Side-chain swaps in a minibinder against Psychrobacter immunity protein 42

The starting design was a helical minibinder of 66 residues, modeled against immunity protein 42 from Psychrobacter.

Target: MKKIGNGVIFFEVDDSYSFDGLLPLRINIKGHYLGTLESPTYLTSFMGEMESIVQDNCYLNENARIDNIESILFNEYGELVDMYRITIEETFDDFSKRVVRNNESIFFYFKLFSNAFFEYSEVKENEDILECISKKDYVDALALLKEYTASLNI

Starting design: MERERREVDELYEKEKEKDPLVDDYYRSFLLQTAVMRELHPGRYERFFRRAARRFVDRVRRLFRRR

Predicted complex (target, then binder):
Amino acid sequence: MKKIGNGVIFFEVDDSYSFDGLLPLRINIKGHYLGTLESPTYLTSFMGEMESIVQDNCYLNENARIDNIESILFNEYGELVDMYRITIEETFDDFSKRVVRNNESIFFYFKLFSNAFFEYSEVKENEDILECISKKDYVDALALLKEYTASLNI
Amino acid sequence: MERERREVDELYEKEKEKDPLVDDYYRSFLLQTAVMRELHPGRYERFFRRAARRFVDRVRRLFRRR
Repeated sequence: MKKIGNGVIFFEVDDSYSFDGLLPLRINIKGHYLGTLESPTYLTSFMGEMESIVQDNCYLNENARIDNIESILFNEYGELVDMYRITIEETFDDFSKRVVRNNESIFFYFKLFSNAFFEYSEVKENEDILECISKKDYVDALALLKEYTASLNI
Repeated sequence: MERERREVDELYEKEKEKDPLVDDYYRSFLLQTAVMRELHPGRYERFFRRAARRFVDRVRRLFRRR
């Protein structure tokens, strides 16, 4: 089991199962886990989704701030909006997920569904998690993961 | 599962030459469902249907934004 990234965001990886472009991995954002290690993740699509967070304009809202992010993600009835949805990979489908970035920061929303397919001992179901990290910390952590996965020759 | 697989295969064959990401999405689908069949056979059908819907949605989204 290896942790790749930094103290803000890291990827937890089990490289004992890497084969055919598959790698067991999950994400930790400011102490909160997203995803599962019970099944491996297809790396090519995963990396593409992670890069899209800072490259794709569908996640961009230049006016997003800590003091307004809840009004961006939830409507007037307190319901989560469909805008800013991100899929990632099949191993993350037990979570509701949204991502919004501004020029400096990335806001992550996620929540584990109560009828999850996998088991999550370290995650509380139906709890809204909303975290903000700097774009720099995200990009730095992702660059480390890219370097590490390249060394695995999968 | 037969209907969902046929939908995935037909969409893949139709779109595969238009964008290399379609190959990646299809390979992810095939590998993940195969792994799930081996690791959790009692849950495989539910996982397969979810993965098939996901593949179709990913491919259709890819070409709606281009």

The binder met a surface made mostly of loops, using its second and third helices and the loop between them. Helix 2 lay across target F19, L22, P40 and Y42. Binder M36, R43, R46 and F47 gathered around target F117, and arginines on helix 3 paired with the acidic target residues E89, E90, D93 and D94. All structures and rankings were computed, so every effect on binding is a prediction that no experiment has checked. Each variant applied swaps to the binder that was then the running best and was compared with it.

Variant 1. R27Y, V35N and R43Q together ranked about level with the start, which remained the running best. Binder Y27 still lay against target Y42 and added a hydrogen bond to target D20. Binder N35 traded contact with target F19 for a hydrogen bond to target S39, while Q43 stayed on target F117 but lost the bond to its backbone. Gains and losses may have cancelled.

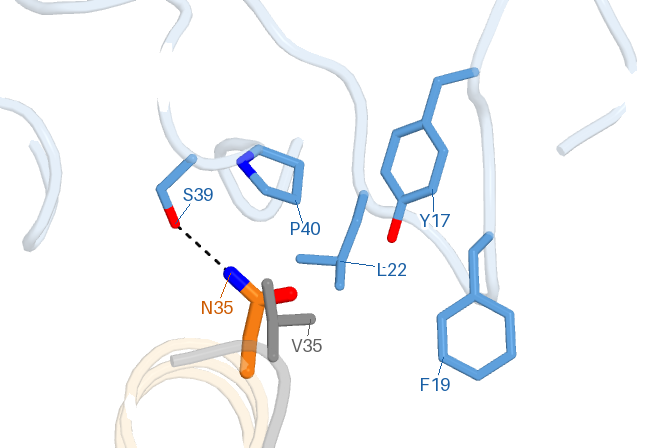
V35N near target F19, S39 and P40, with the old side chain in gray, the new one in orange and target residues in blue. In every panel, a dashed line is a polar contact in that particular model; the discussion ignores those that don't recur across predictions.

Variant 2. F47M ranked lower and was dropped. On helix 3, the phenylalanine had packed against target E90 and F117, and with methionine the binder could not be placed reliably. A flexible chain was probably a poor substitute for a flat ring beside an aromatic partner.

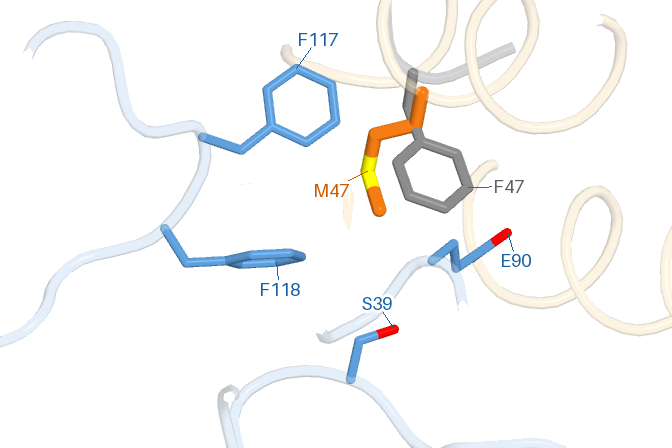
F47M with target S39, E90, F117 and F118.

Variant 3. The combination of V35F, M36E and A51K ranked higher and became the running best. On helix 2, the larger F35 kept contact with target P40 and reached target Y17 in place of F19. Binder E36 gave up methionine's packing on target F117 and F118 for a hydrogen bond to target S39, while binder R43 and F47 picked up contact with F118. On helix 3, K51 formed a salt bridge with target E90, which alanine had only grazed. No single swap could be credited.

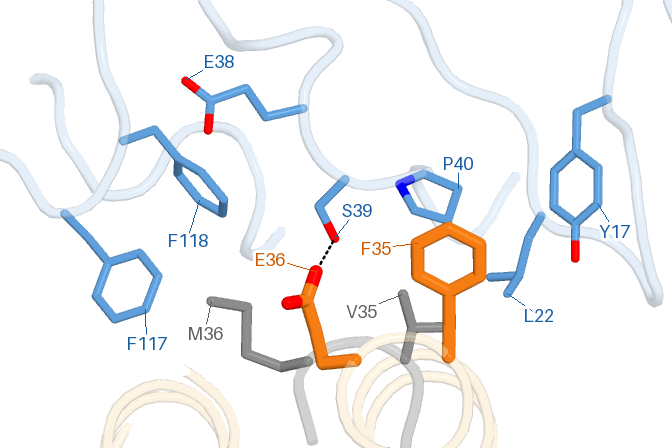
V35F and M36E among target Y17, S39, P40, F117 and F118.

Variant 4. Pairing E36D with F47Y gave a design that ranked far lower, with no dependable pose. Aspartate may have been too short to keep the glutamate's hydrogen bond to target S39, and tyrosine brought a hydroxyl to the ring that had packed on target F117 and F118. Either could have been responsible.

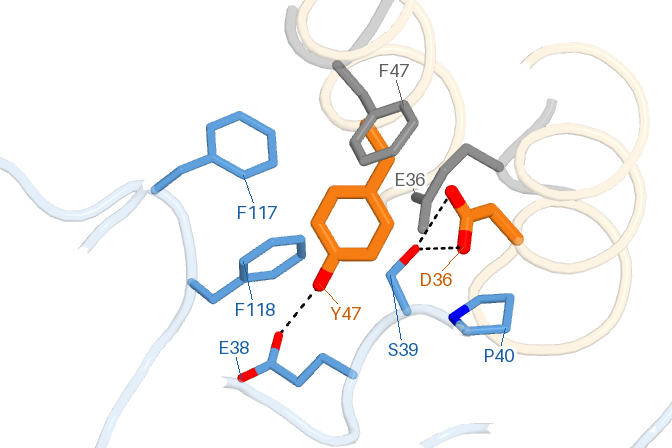
F47Y and E36D near target S39, F117 and F118.

Variant 5. D24Y, R43Y and R61Y ranked far lower, leaving the binder's position uncertain. Binder D24 had only brushed the target, and R61 had hydrogen-bonded to target T87 while sitting near the like charge of target R85. The loop residue R43 had the most to lose, since it salt-bridged target E38, bonded to its backbone and lay on target F117 and F118. An uncharged tyrosine could not supply that bridge.

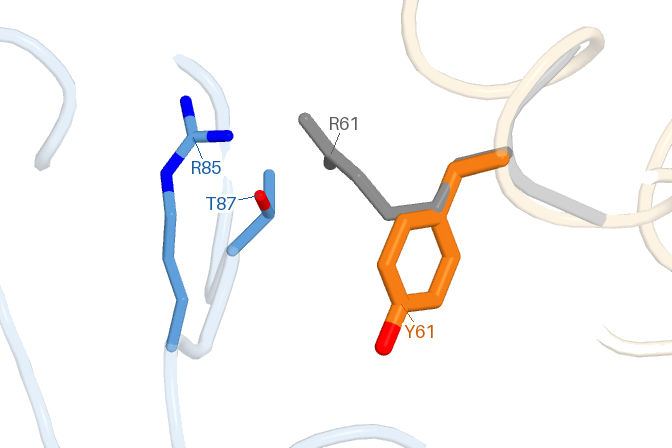
R61Y beside target R85 and T87, with the variant superimposed on the earlier design's pose.

Variant 6. With Y25Q, E36N and R58H, the design ranked far lower and had no well-defined placement. Binder R58 had bridged target E89 and E90, a job poorly suited to the shorter, mostly neutral histidine. The other swaps shortened the binder's link to target S39 and removed a ring that had skimmed target S45.

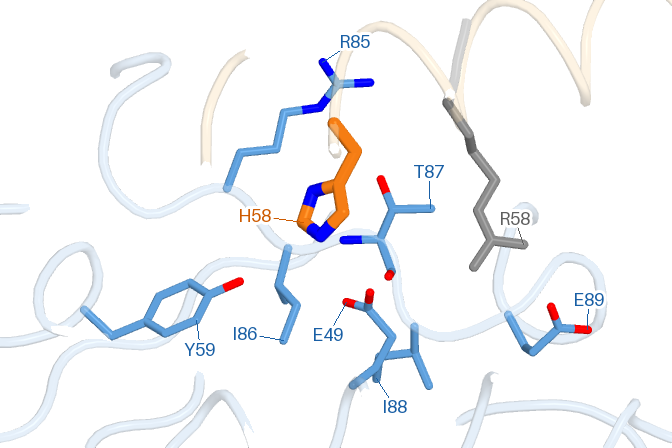
R58H near target E49, T87 and E89, with the variant overlaid on the earlier design's pose.

Variant 7. Y25W, S28M and F47M also ranked far lower, without a trustworthy pose. The small binder S28 had sat against target Y42 and hydrogen-bonded to target E89 and E90, bonds that methionine could not replace. F47M had already ranked lower alone, so the share due to S28M or the bulkier W25 was unclear.

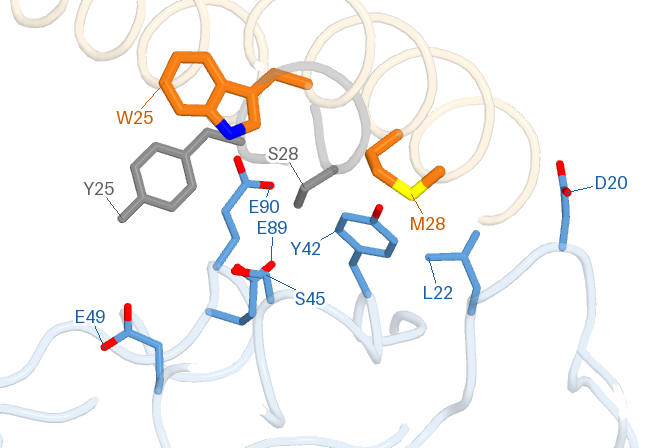
S28M and Y25W with target Y42, S45, E89 and E90.

Variant 8. R43E alone ranked far lower, and the model settled on no clear arrangement. The swap put a negative charge where arginine had paired with target E38, so repulsion was a likely cause. Glutamate also offered less surface to target F117 and F118.

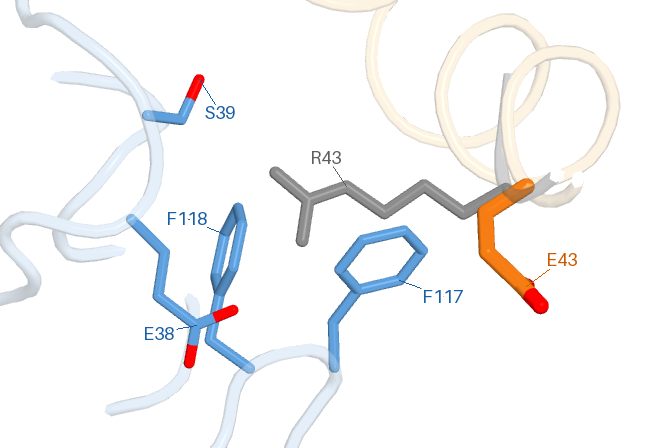
R43E near target E38, F117 and F118, with the variant placed on the earlier design's pose.

Variant 9. On its own, F47Y ranked far lower. The ring still packed on target F117 and F118, and the tyrosine hydrogen-bonded to target S39, but binder E36 lost its own bond to that serine. The added hydroxyl appeared to disturb an existing polar arrangement.

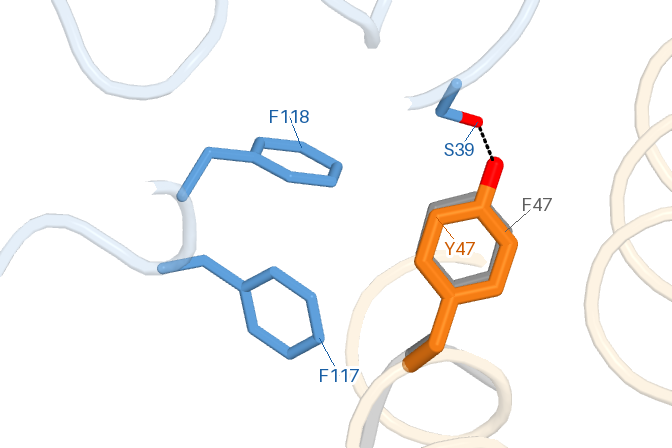
F47Y with target S39, F117 and F118.

Variant 10. The single swap Y25E ranked far lower and left no reliable pose. Binder Y25, on helix 2, had made only glancing contact with target S45, so lost contacts did not explain the result. The tyrosine may have supported the binder's own fold, or the new charge may have been unwelcome near target E49.

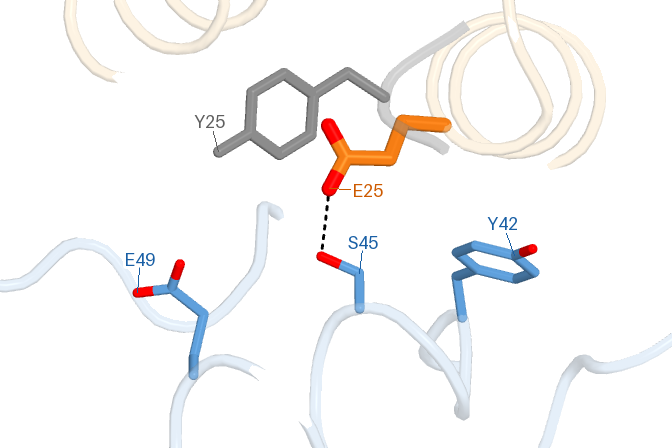
Y25E near target Y42, S45 and E49.

Variant 11. R43K with K51A ranked far lower, and the docking was again uncertain. Alanine removed the binder's salt bridge to target E90. Lysine at position 43 kept the charge but lacked arginine's flat guanidinium group, which can both donate hydrogen bonds, as it had to target E38, and lie against aromatic rings. The two effects could not be separated.

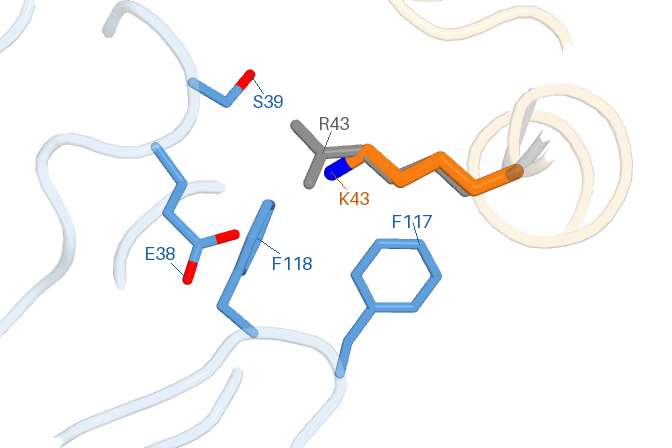
R43K beside target E38, F117 and F118, with the variant superimposed on the earlier design's pose.

Variant 12. F35V combined with F47Y ranked lower. Binder V35 returned to target F19 and P40, and binder L39 took up contact with target Y17. Binder Y47 again bonded to target S39 at the apparent expense of E36. The drop was smaller than for F47Y alone, so this variant gave no evidence that valine at position 35 was harmful.

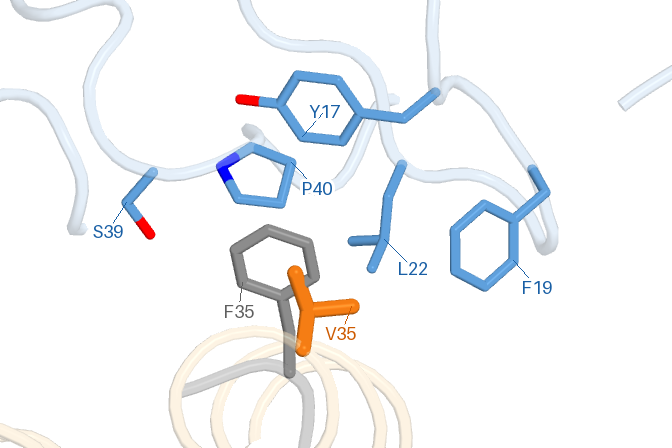
F35V with target Y17, F19, L22 and P40.

Variant 13. Q32K and R54K ranked lower. Binder K32 exchanged glutamine's hydrogen bond to the backbone of target P40 for salt bridges with target E89 and E90, while K54 still touched target D93 but no longer bridged it. Nearby, binder R27 lost its packing on target Y42, L31 its packing on target L22, and S28 its bond to target E89. The new charge pairs seemingly did not offset the looser seating of helix 2.

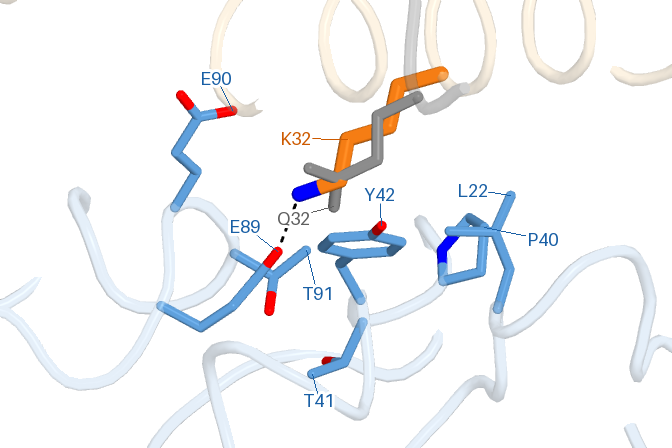
Q32K among target P40, Y42, E89 and E90.

Variant 14. Q32M ranked higher and was carried forward as the running best. Methionine gave up the hydrogen bond to the backbone of target P40 and packed against target Y42, while binder R54 shifted its packing from target E90 and D93 to T87. This isolated swap suggested that nonpolar contact with the tyrosine was worth more here than the polar bond.

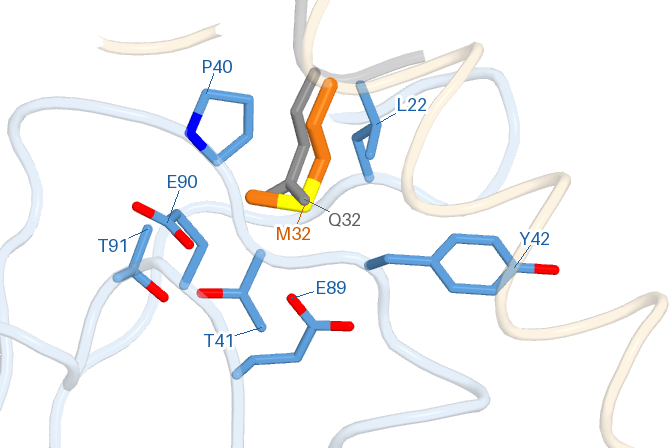
Q32M with target L22, P40, Y42 and E90.

Variant 15. F47Y, now in the M32 background, ranked far lower once more. This time the tyrosine hydrogen-bonded to target E90 and lost contact with target F118. Binder E36 again lost target S39, and M32 came away from target Y42. Direct competition for the serine therefore could not be the whole explanation; more likely, the site could not take a hydroxyl without displacing neighboring contacts.

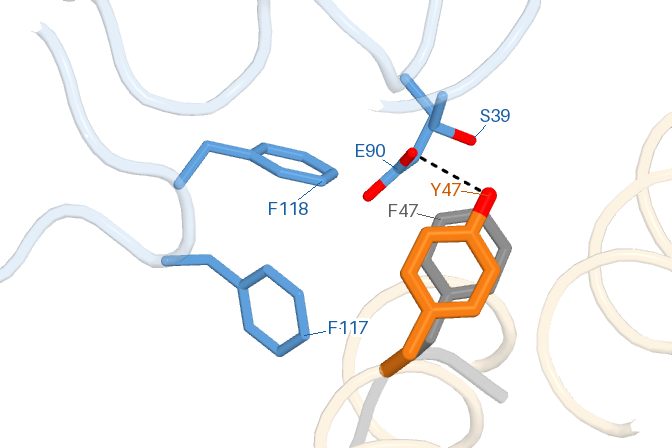
F47Y among target S39, E90, F117 and F118.

Variant 16. Y25F and R43L together ranked far lower, with no credible placement. Leucine could in principle pack on target F117 and F118 but could not reproduce arginine's salt bridge and backbone bond to target E38. Y25F removed only a hydroxyl near target S45, though its contribution remained unknown.

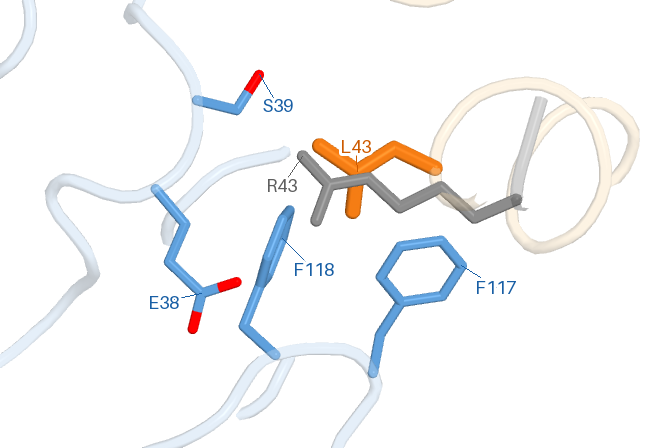
R43L near target E38, F117 and F118, with the variant overlaid on the earlier design's pose.

Variant 17. L31R with R54H ranked far higher and became the running best. Binder R31 kept leucine's packing on target D20, L22 and Y42, and added a salt bridge and a backbone hydrogen bond to D20. Arginine plausibly suited this spot by offering a nonpolar stem with a charged tip. Binder H54 replaced the salt bridge to target D93 with a hydrogen bond and packed along target E89, E90 and D93, while R58 gained a bond to target S45. Neither swap was tested alone.

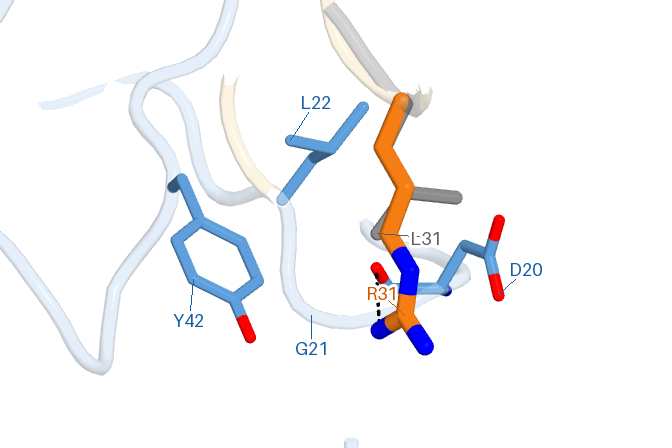
L31R with target D20, G21, L22 and Y42.

Variant 18. M32H, F47L and R65K ranked far lower. Binder H32 made backbone hydrogen bonds to target P40 and Y42 but lost methionine's packing on Y42. Binder L47 stayed on target F117 and F118 but left E90, and neighboring R43 and R50 lost packing on those target rings. Binder K65 did not maintain arginine's salt bridge to target D56. Weaker aromatic packing was a plausible cause, though no swap was isolated.

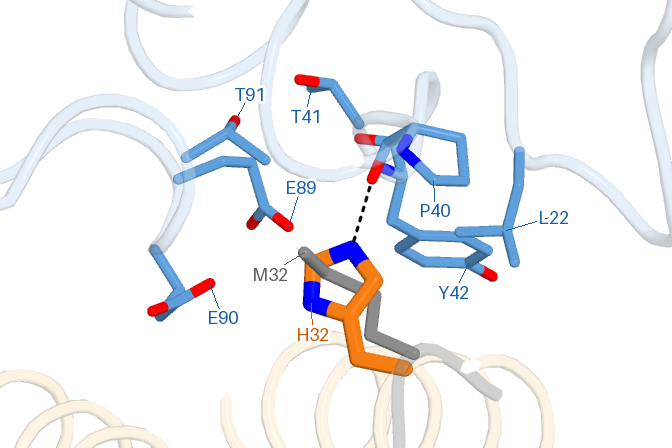
M32H among target L22, P40, Y42 and E90.

The best design overall was variant 17, which carried L31R, Q32M, V35F, M36E, A51K and R54H. It ranked far higher than the start, and its interface was predicted with confidence.

Final design: MERERREVDELYEKEKEKDPLVDDYYRSFLRMTAFERELHPGRYERFFRRKARHFVDRVRRLFRRR

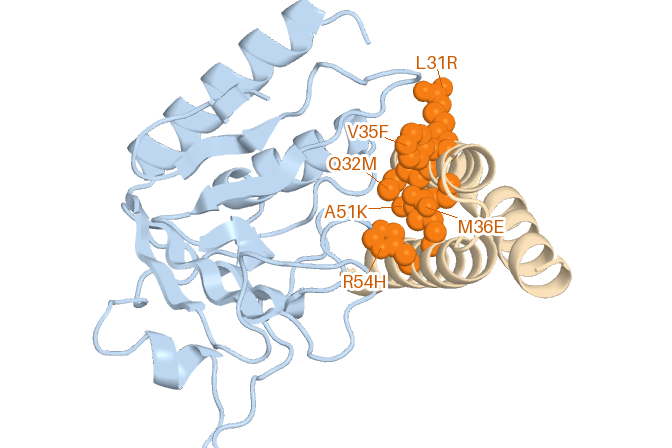
The final complex, with the target in pale blue, the binder in pale orange and side chains that differ from the start as orange spheres.

Against this target, the predictions favored nonpolar packing on exposed rings, bordered by partners for the acidic loops. At target F117 and F118, they favored phenylalanine at binder position 47 and arginine at 43, which also reached target E38. Around target Y42, they favored methionine at 32, and the best design kept a small serine at 28 and placed arginine at 31 to pair with target D20. It also set F35 against target Y17, L22 and P40, and E36 against target S39. Along helix 3, binder R50, K51, H54 and R58 covered target E89, E90, D93 and D94. Among the swaps retained, only Q32M had been shown to help by itself.

The clearest things to avoid, according to the predictions, were tyrosine or methionine at binder position 47 and glutamate at 43 or 25. Every replacement of Y25 occurred in a variant that ranked far lower, despite that residue's minimal contact with the target. New hydrogen bonds and salt bridges were generally not favored when they came at the cost of established packing or polar contacts.